# Side-chain substitutions in a nanobody against a four helix bundle protein

The target is a four helix bundle protein from Cytophagales.

Target sequence: MKLRHNFKNLMVWNKAVDMAVKVYQITSKFPNEEKFGMTSQMRRSSVSIPSNIAEGTARNSSKAFTNSLDISLGESFELETQTIIARRVGLLTQDDFESINHDIDEIQKMIIGFKSTVEQNPY

Starting nanobody, numbered sequentially along the chain: EVQLVESGGRLVRTGGSLRLSCAASGFISNVIMVGWFRQAPGKEREVVAAIKTGSDYTWHADFVKGRFTISRDNAKNTVYLQMNSLKPEDTAVYYCAAFARRSRRTFASYWGQGTQVTVSS

Computed backbone of the complex, before any changes:
Amino acid sequence: MKLRHNFKNLMVWNKAVDMAVKVYQITSKFPNEEKFGMTSQMRRSSVSIPSNIAEGTARNSSKAFTNSLDISLGESFELETQTIIARRVGLLTQDDFESINHDIDEIQKMIIGFKSTVEQNPY
Amino acid sequence: EVQLVESGGRLVRTGGSLRLSCAASGFISNVIMVGWFRQAPGKEREVVAAIKTGSDYTWHADFVKGRFTISRDNAKNTVYLQMNSLKPEDTAVYYCAAFARRSRRTFASYWGQGTQVTVSS
């Protein structure tokens, strides 16, 4: 990989990893019947966000990198939808919902800002 | 396809105020987020503020927090940036961008042509 970006130094990647850990902690409290439902779905979405950011840093072009960032952004909206549903059906407390939702909003802002930076430095 | 037209940029003095507008048209039903960005000469374009179309959620970059406010008027399909306590470092071309869903997991970005804001001493 070229040294254009070390993904472990990216604030957005670190915040997304921390959020994924939080999702694991919170969904561990879900009833067992959600094991292959909302628990599995929220964990998959939360892990995909930092994974696509990191994968993007290894791409050979800025266009390929921004495509990976778009996938990450899409996963963040999927997690947001899952979080809203989980709150409305009583799987999440209000405090846990607000905590995850705050992280999602911050990460989305950081992804669109980072996408703009990558677009302005083509390779 | 989404069209965006920014307006309202002009010369203002330090400490002054200015309101930018971003009028959206076209297939706007798929737009999920609109952001304001700025680019000063020789610098990278940076996000200033953003608003989600499906909620009341807004956020602002730390460097403008307390001074700038993003808002929207759904009846006019317009997003605003109210800029207060302007500083010379706020001098830039300001762009609005719309992020529209293309598929479940991909988005298209649409950009306006920009409006110049100049803050003099």
């Amino acid at each position: 990989m070229k040294l254009r970006h070390n993904f472990k130094n990216l604030m957005v990647w670190n915040k997304a990893v921390d959020m994924a850990v939080k999702v694991y902690q919170i969904t561990s409290k879900f009833p067992n019947e959600e094991k292959f439902g909302m628990t599995s779905q929220m964990r998959r979405s939360s892990v995909s966000i930092p994974s696509n950011i990191a994968e993007g840093t290894a791409r050979n072009s800025s266009k390929a990198f921004t495509n990976s960032l778009d996938i990450s952004l899409g996963e963040s909206f999927e997690l947001e939808t899952q979080t809203i549903i989980a709150r409305r059906v009583g799987l999440l407390t209000q405090d846990d919902f607000e905590s995850i939702n705050h992280d999602i909003d911050e990460i989305q802002k950081m992804i669109i800002g980072f996408k703009s930076t990558v677009e302005q430095n083509p390779y | 396809e989404v069209q965006l037209v920014e307006s309202g940029g002009r010369l203002v003095r330090t400490g002054g105020s200015l309101r930018l507008s971003c009028a959206a048209s076209g297939f706007i039903s798929n737009v999920i987020m609109v952001g304001w960005f700025r680019q000063a000469p020789g610098k990278e374009r940076e996000v200033v503020a953003a608003i989600k179309t499906g909620s009341d959620y807004t956020w602002h970059a730390d460097f403008v927090k307390g001074r700038f406010t993003i808002s929207r008027d759904n009846a006019k399909n317009t997003v605003y940036l109210q800029m207060n306590s302007l500083k010379p470092e706020d001098t830039a071309v300001y762009y609005c961008a719309a992020f529209a869903r293309r598929s479940r997991r991909t988005f298209a970005s649409y950009w306006g042509q920009g409006t110049q804001v100049t803050v003099s001493s």

Every structure and binding outcome here comes from prediction rather than measurement.

1. The nanobody substitution p.Arg105Thr, in CDR3, is expected to reduce affinity, so the starting design remains the incumbent. Arg105 forms salt bridges with the target's Glu75 and Glu78, despite lying near its like-charged Arg44. The threonine design cannot be placed reliably on the target, perhaps because so short a side chain cannot reach the glutamates.

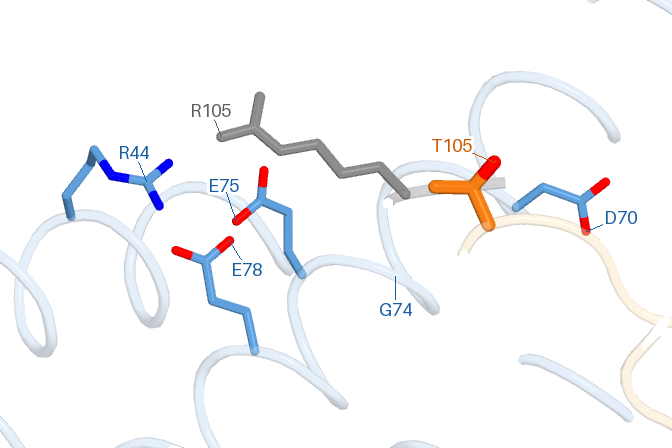
The p.Arg105Thr site, with the old side chain gray, the new one orange, and target residues including Arg44, Glu75 and Glu78 blue. In every panel, a dashed line is a polar contact in that particular model; a bond that most other predictions lack is treated as absent in the text.

2. With p.Ile32Phe in CDR1, predicted affinity decreases sharply. Ile32 rests against the target's Phe77, and replacing it leaves the binding mode uncertain. Both side chains are hydrophobic, which suggests that the ring's size or shape is the problem.

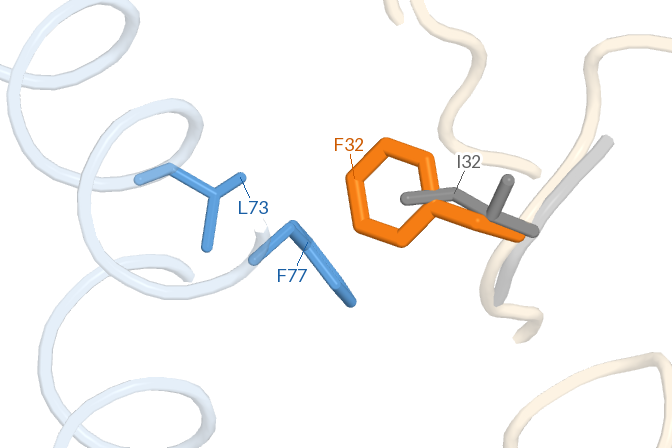
The p.Ile32Phe design laid onto the incumbent's pose, beside target Leu73 and Phe77.

3. The CDR3 pair p.Arg101Tyr + p.Arg105Phe is expected to hurt. Arg101 only grazes the target's Phe77, while Arg105 supplies salt bridges that phenylalanine cannot make. No dependable complex emerges, and the effects of the two substitutions cannot be separated.

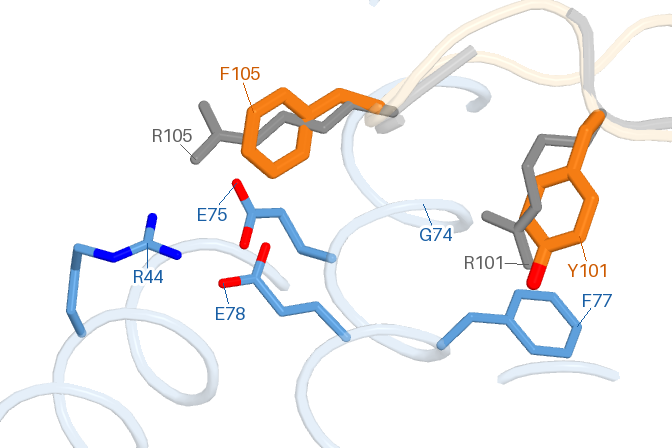
The p.Arg101Tyr + p.Arg105Phe sites with target Arg44, Glu75, Phe77 and Glu78.

4. In CDR2, p.Tyr57Lys is expected to enhance affinity, and this design becomes the incumbent. Tyrosine lies against the target's Asp105; lysine keeps that contact and adds a salt bridge. Giving the carboxylate a positive partner probably accounts for the gain.

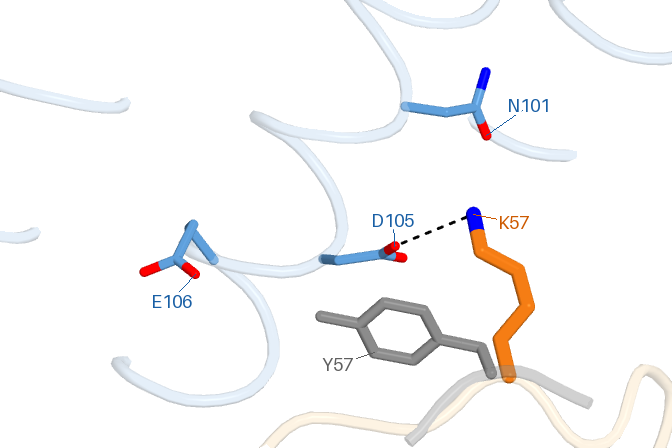
The p.Tyr57Lys site with target Asn101, Asp105 and Glu106.

5. Combining p.Phe99Gly + p.Arg105Thr in CDR3 gives a design far inferior by the score. Glycine removes the ring that covers the target's Ile112, and threonine replaces an arginine that now touches target Ile71 and pairs with Glu75. Both changes plausibly contribute, though the new arrangement is too uncertain to inspect.

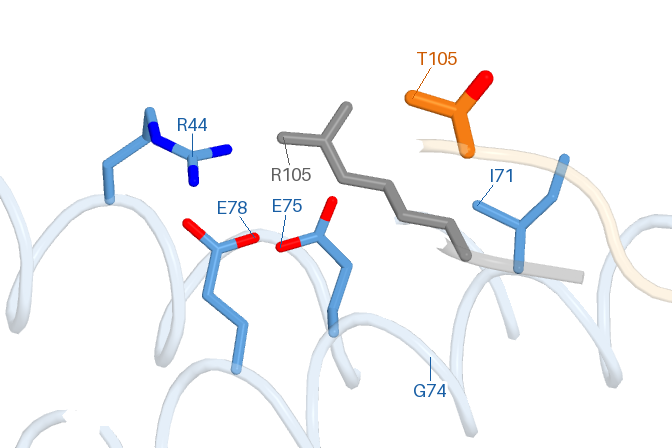
The p.Arg105Thr site with target Arg44, Ile71, Glu75 and Glu78.

6. Predicted affinity decreases steeply with p.Arg101Phe + p.Arg105Gln. Phe101 finds no lasting contact, and Gln105 merely brushes the target's Ile71, without the salt bridge to Glu75. The binder's Lys52 also stops packing against target Phe77 and Glu80, so the disturbance appears to spread beyond CDR3.

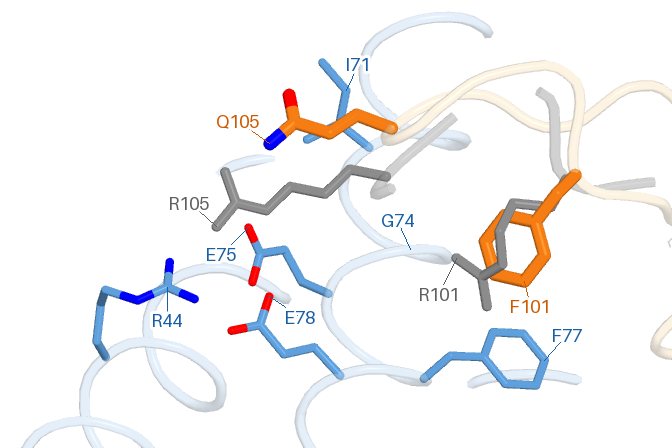
The p.Arg101Phe + p.Arg105Gln sites with target Ile71, Glu75 and Phe77.

7. The CDR2 substitution p.Ala50Ile leaves predicted affinity about the same and is not kept. Alanine scarcely reaches the target's Ile112, whereas isoleucine leans on its Lys109. The binder's Met33 gains target Leu73, its Val47 trades target Gly113 for Lys109, and its Lys52 loses packing against target Glu80. These shifts may simply cancel out.

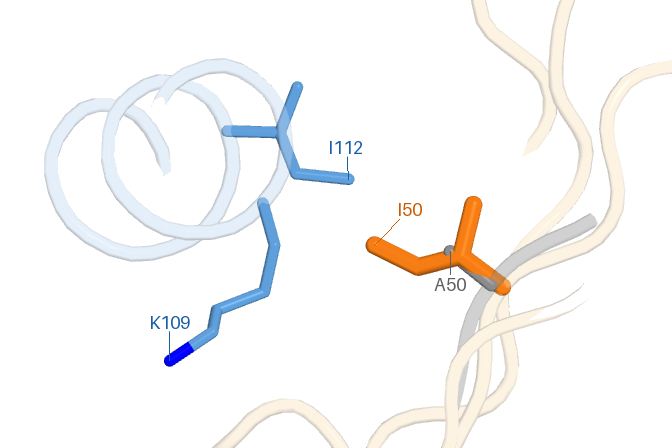
The p.Ala50Ile site with target Lys109 and Ile112.

8. Changing CDR2 and CDR3 together, p.Lys52Asn + p.Phe107Trp is expected to hurt badly. Lys52 forms salt bridges with the target's Glu80 and Asp105 and a hydrogen bond with Gln108, while Phe107 lies across target Asp70, Leu73, Gly74 and Phe77. The prediction settles on no convincing complex; lost charge, added ring bulk or both could be responsible.

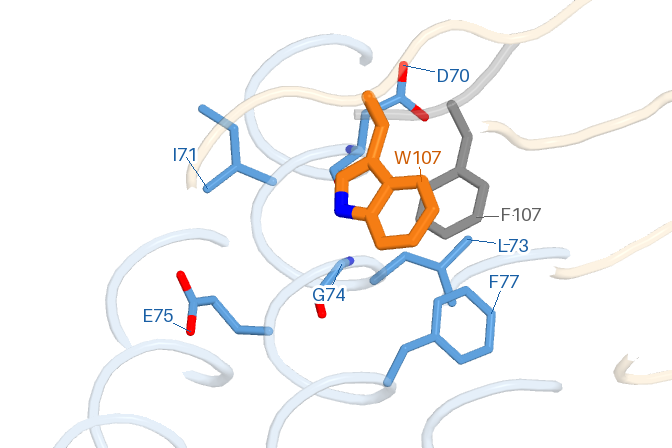
The p.Phe107Trp site with target Asp70, Leu73, Gly74 and Phe77.

9. On its own, p.Arg101Gly is inferior by the score. Arginine's faint contact with the target's Phe77 disappears, as does the packing of binder Lys52 against Phe77 and Glu80. Because position 101 touches so little, the cost may be indirect, with glycine perhaps loosening CDR3.

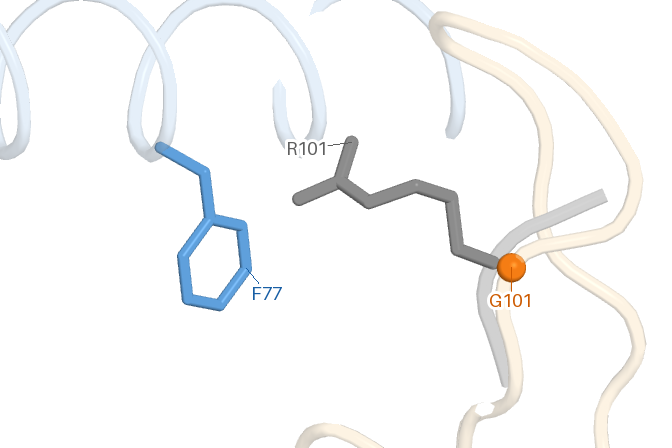
The p.Arg101Gly site with target Phe77.

10. The pair p.Lys52Tyr + p.Arg105Asn is expected to reduce affinity greatly. Both original residues form salt bridges with acidic target side chains, and both replacements are neutral. Lost charge pairing is a reasonable guess, but there is no trustworthy pose to check it against.

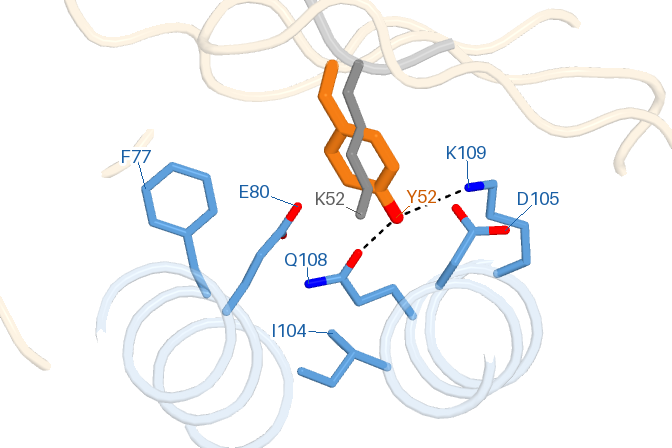
The p.Lys52Tyr site with target Phe77, Glu80, Asp105 and Gln108.

11. With p.Phe99Asp, the design is far inferior by the score. The ring that meets the target's Ile112 gives way to a small carboxylate, and the nanobody's placement becomes unreliable. Aspartate probably suits this hydrophobic spot poorly, since burying an unpaired charge is costly.

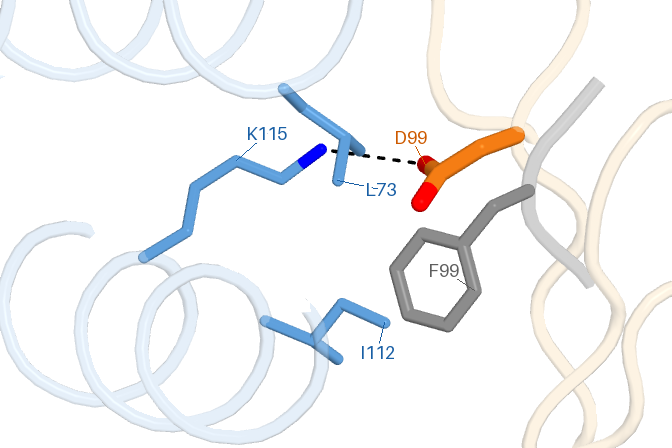
The p.Phe99Asp site with target Leu73, Ile112 and Lys115.

12. Predicted affinity is essentially unchanged by p.Arg105Tyr, so the incumbent keeps arginine. Tyrosine lies along the target's Ile71, Gly74 and Glu75, hydrogen-bonds to Glu75 and Glu78, and removes the like charge near Arg44. The binder's Phe107 adds a backbone hydrogen bond to target Asp70, while its Lys52 loses packing against Glu80. Together, these changes seem to make up for the missing salt bridge.

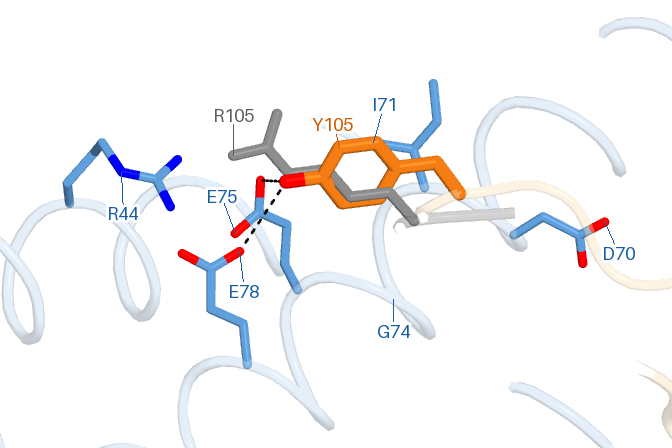
The p.Arg105Tyr site with target Arg44, Ile71, Gly74, Glu75 and Glu78.

13. Across CDR1 and CDR2, p.Met33Ile + p.Trp59Glu is expected to help, and both substitutions join Lys57 in the incumbent. Ile33 keeps methionine's contacts with target Phe77 and Ile112 but drops Gln108. Glu59 gives up tryptophan's hydrogen bond to target Glu106 and sits near that like charge, but gains a salt bridge with Lys109. Packing also spreads, with binder Phe37 reaching target Gly113, and binder Val47 and Ala50 reaching Lys109. The salt bridge is an appealing explanation, but neither substitution is tested alone.

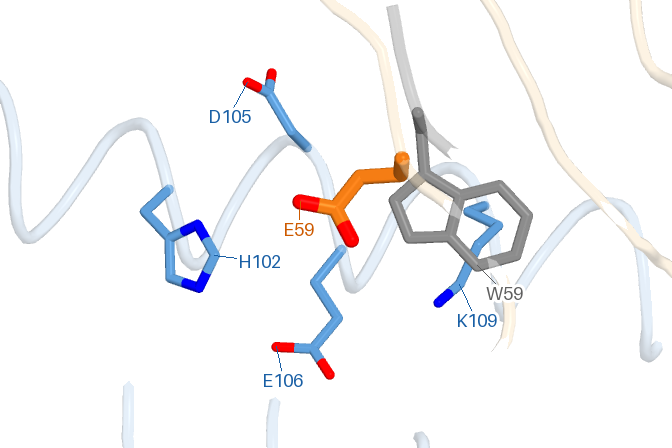
The p.Trp59Glu site with target Asp105, Glu106 and Lys109.

14. The substitution p.Phe99Leu is expected to reduce affinity substantially. Leucine still touches the target's Ile112, so the contacts do not explain the drop. The larger, flat ring may fill this space or support CDR3 in a way leucine cannot.

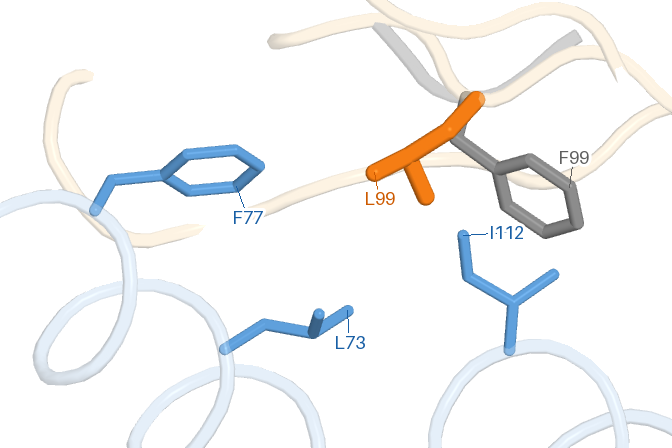
The p.Phe99Leu site with target Leu73, Phe77 and Ile112.

15. For p.Lys52His + p.Arg105Phe, predicted affinity decreases markedly. In this incumbent, Arg105 only rests against target Ile71, while Lys52 still engages target Phe77, Glu80, Asp105 and Gln108. A shorter, mostly neutral histidine probably cannot sustain that network, although the paired change and an unresolved binding mode leave the cause open.

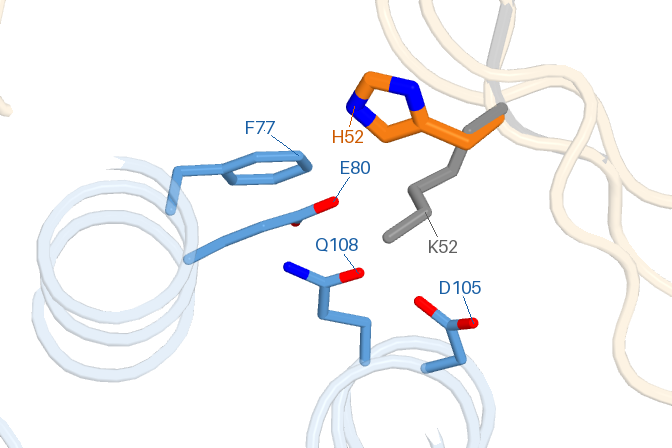
The p.Lys52His site, with the variant laid onto the incumbent's pose, beside target Phe77, Glu80, Asp105 and Gln108.

16. Restoring the starting residue with p.Lys57Tyr is expected to hurt considerably. Tyrosine touches the target's Asn101 and Asp105 and hydrogen-bonds to Asn101, but the salt bridge to Asp105 is gone. As in design 4, positive charge appears to be worth more here than a ring.

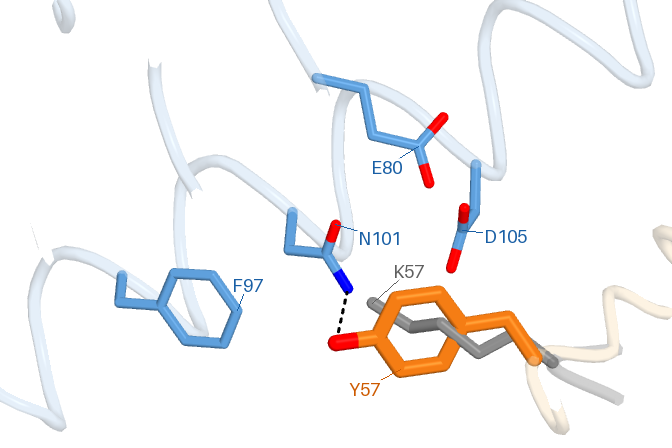
The p.Lys57Tyr site with target Asn101 and Asp105.

17. With p.Lys57Arg, predicted affinity increases, making this design the incumbent. Arginine keeps lysine's packing and salt bridge with the target's Asp105, so the contacts alone do not account for the gain. Its broad guanidinium group may meet the carboxylate with better geometry.

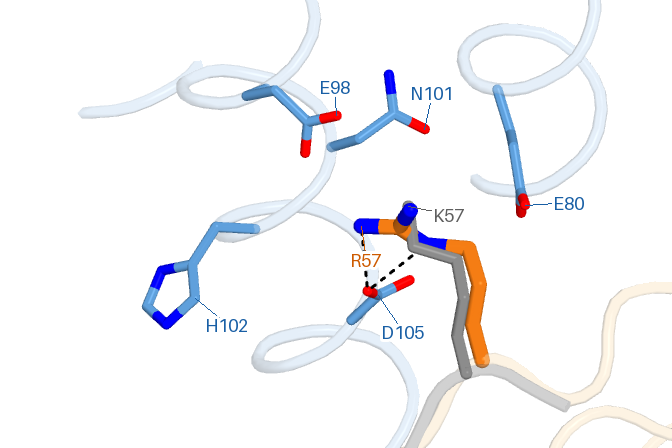
The p.Lys57Arg site with target Glu80, Asn101 and Asp105.

The best design overall is design 17, which carries p.Met33Ile + p.Tyr57Arg + p.Trp59Glu relative to the start and is far superior to it by the score.

Final sequence: EVQLVESGGRLVRTGGSLRLSCAASGFISNVIIVGWFRQAPGKEREVVAAIKTGSDRTEHADFVKGRFTISRDNAKNTVYLQMNSLKPEDTAVYYCAAFARRSRRTFASYWGQGTQVTVSS

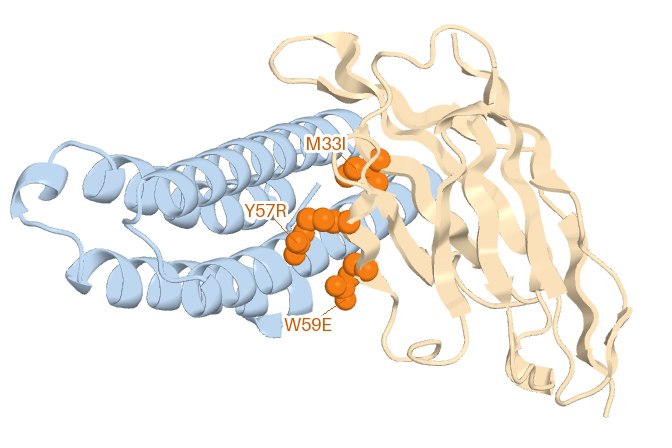
The whole final complex, with the target pale blue, the binder pale orange, and the side chains that differ from the start as orange spheres.

Against this target, the predictions favor a binder that covers the hydrophobic helical surface around Phe77 and Ile112 with closely fitting side chains. The binder's Ile32, Ile33, Phe37 and Phe99 do this, with Phe107 alongside on target Leu73 and Gly74. Hydrophobicity alone seems insufficient, since phenylalanine at 32 and leucine at 99 are both strongly disfavored. The framework's Gln39 and Arg45 extend the modelled interface through hydrogen bonds around target Ser116 and Gln120.

Around that core, the predictions favor complementary charges. Binder position 57 does best with a positive residue facing target Asp105, arginine ahead of lysine. Glu59, favored together with Ile33, pairs with target Lys109. Lys52 looks worth keeping between target Glu80 and Asp105, although it is only ever replaced alongside another residue. Binder position 105 appears to need a long side chain that can hydrogen-bond, either arginine or tyrosine. The predictions argue against threonine at 105, glycine at 101, aspartate at 99 and tyrosine at 57.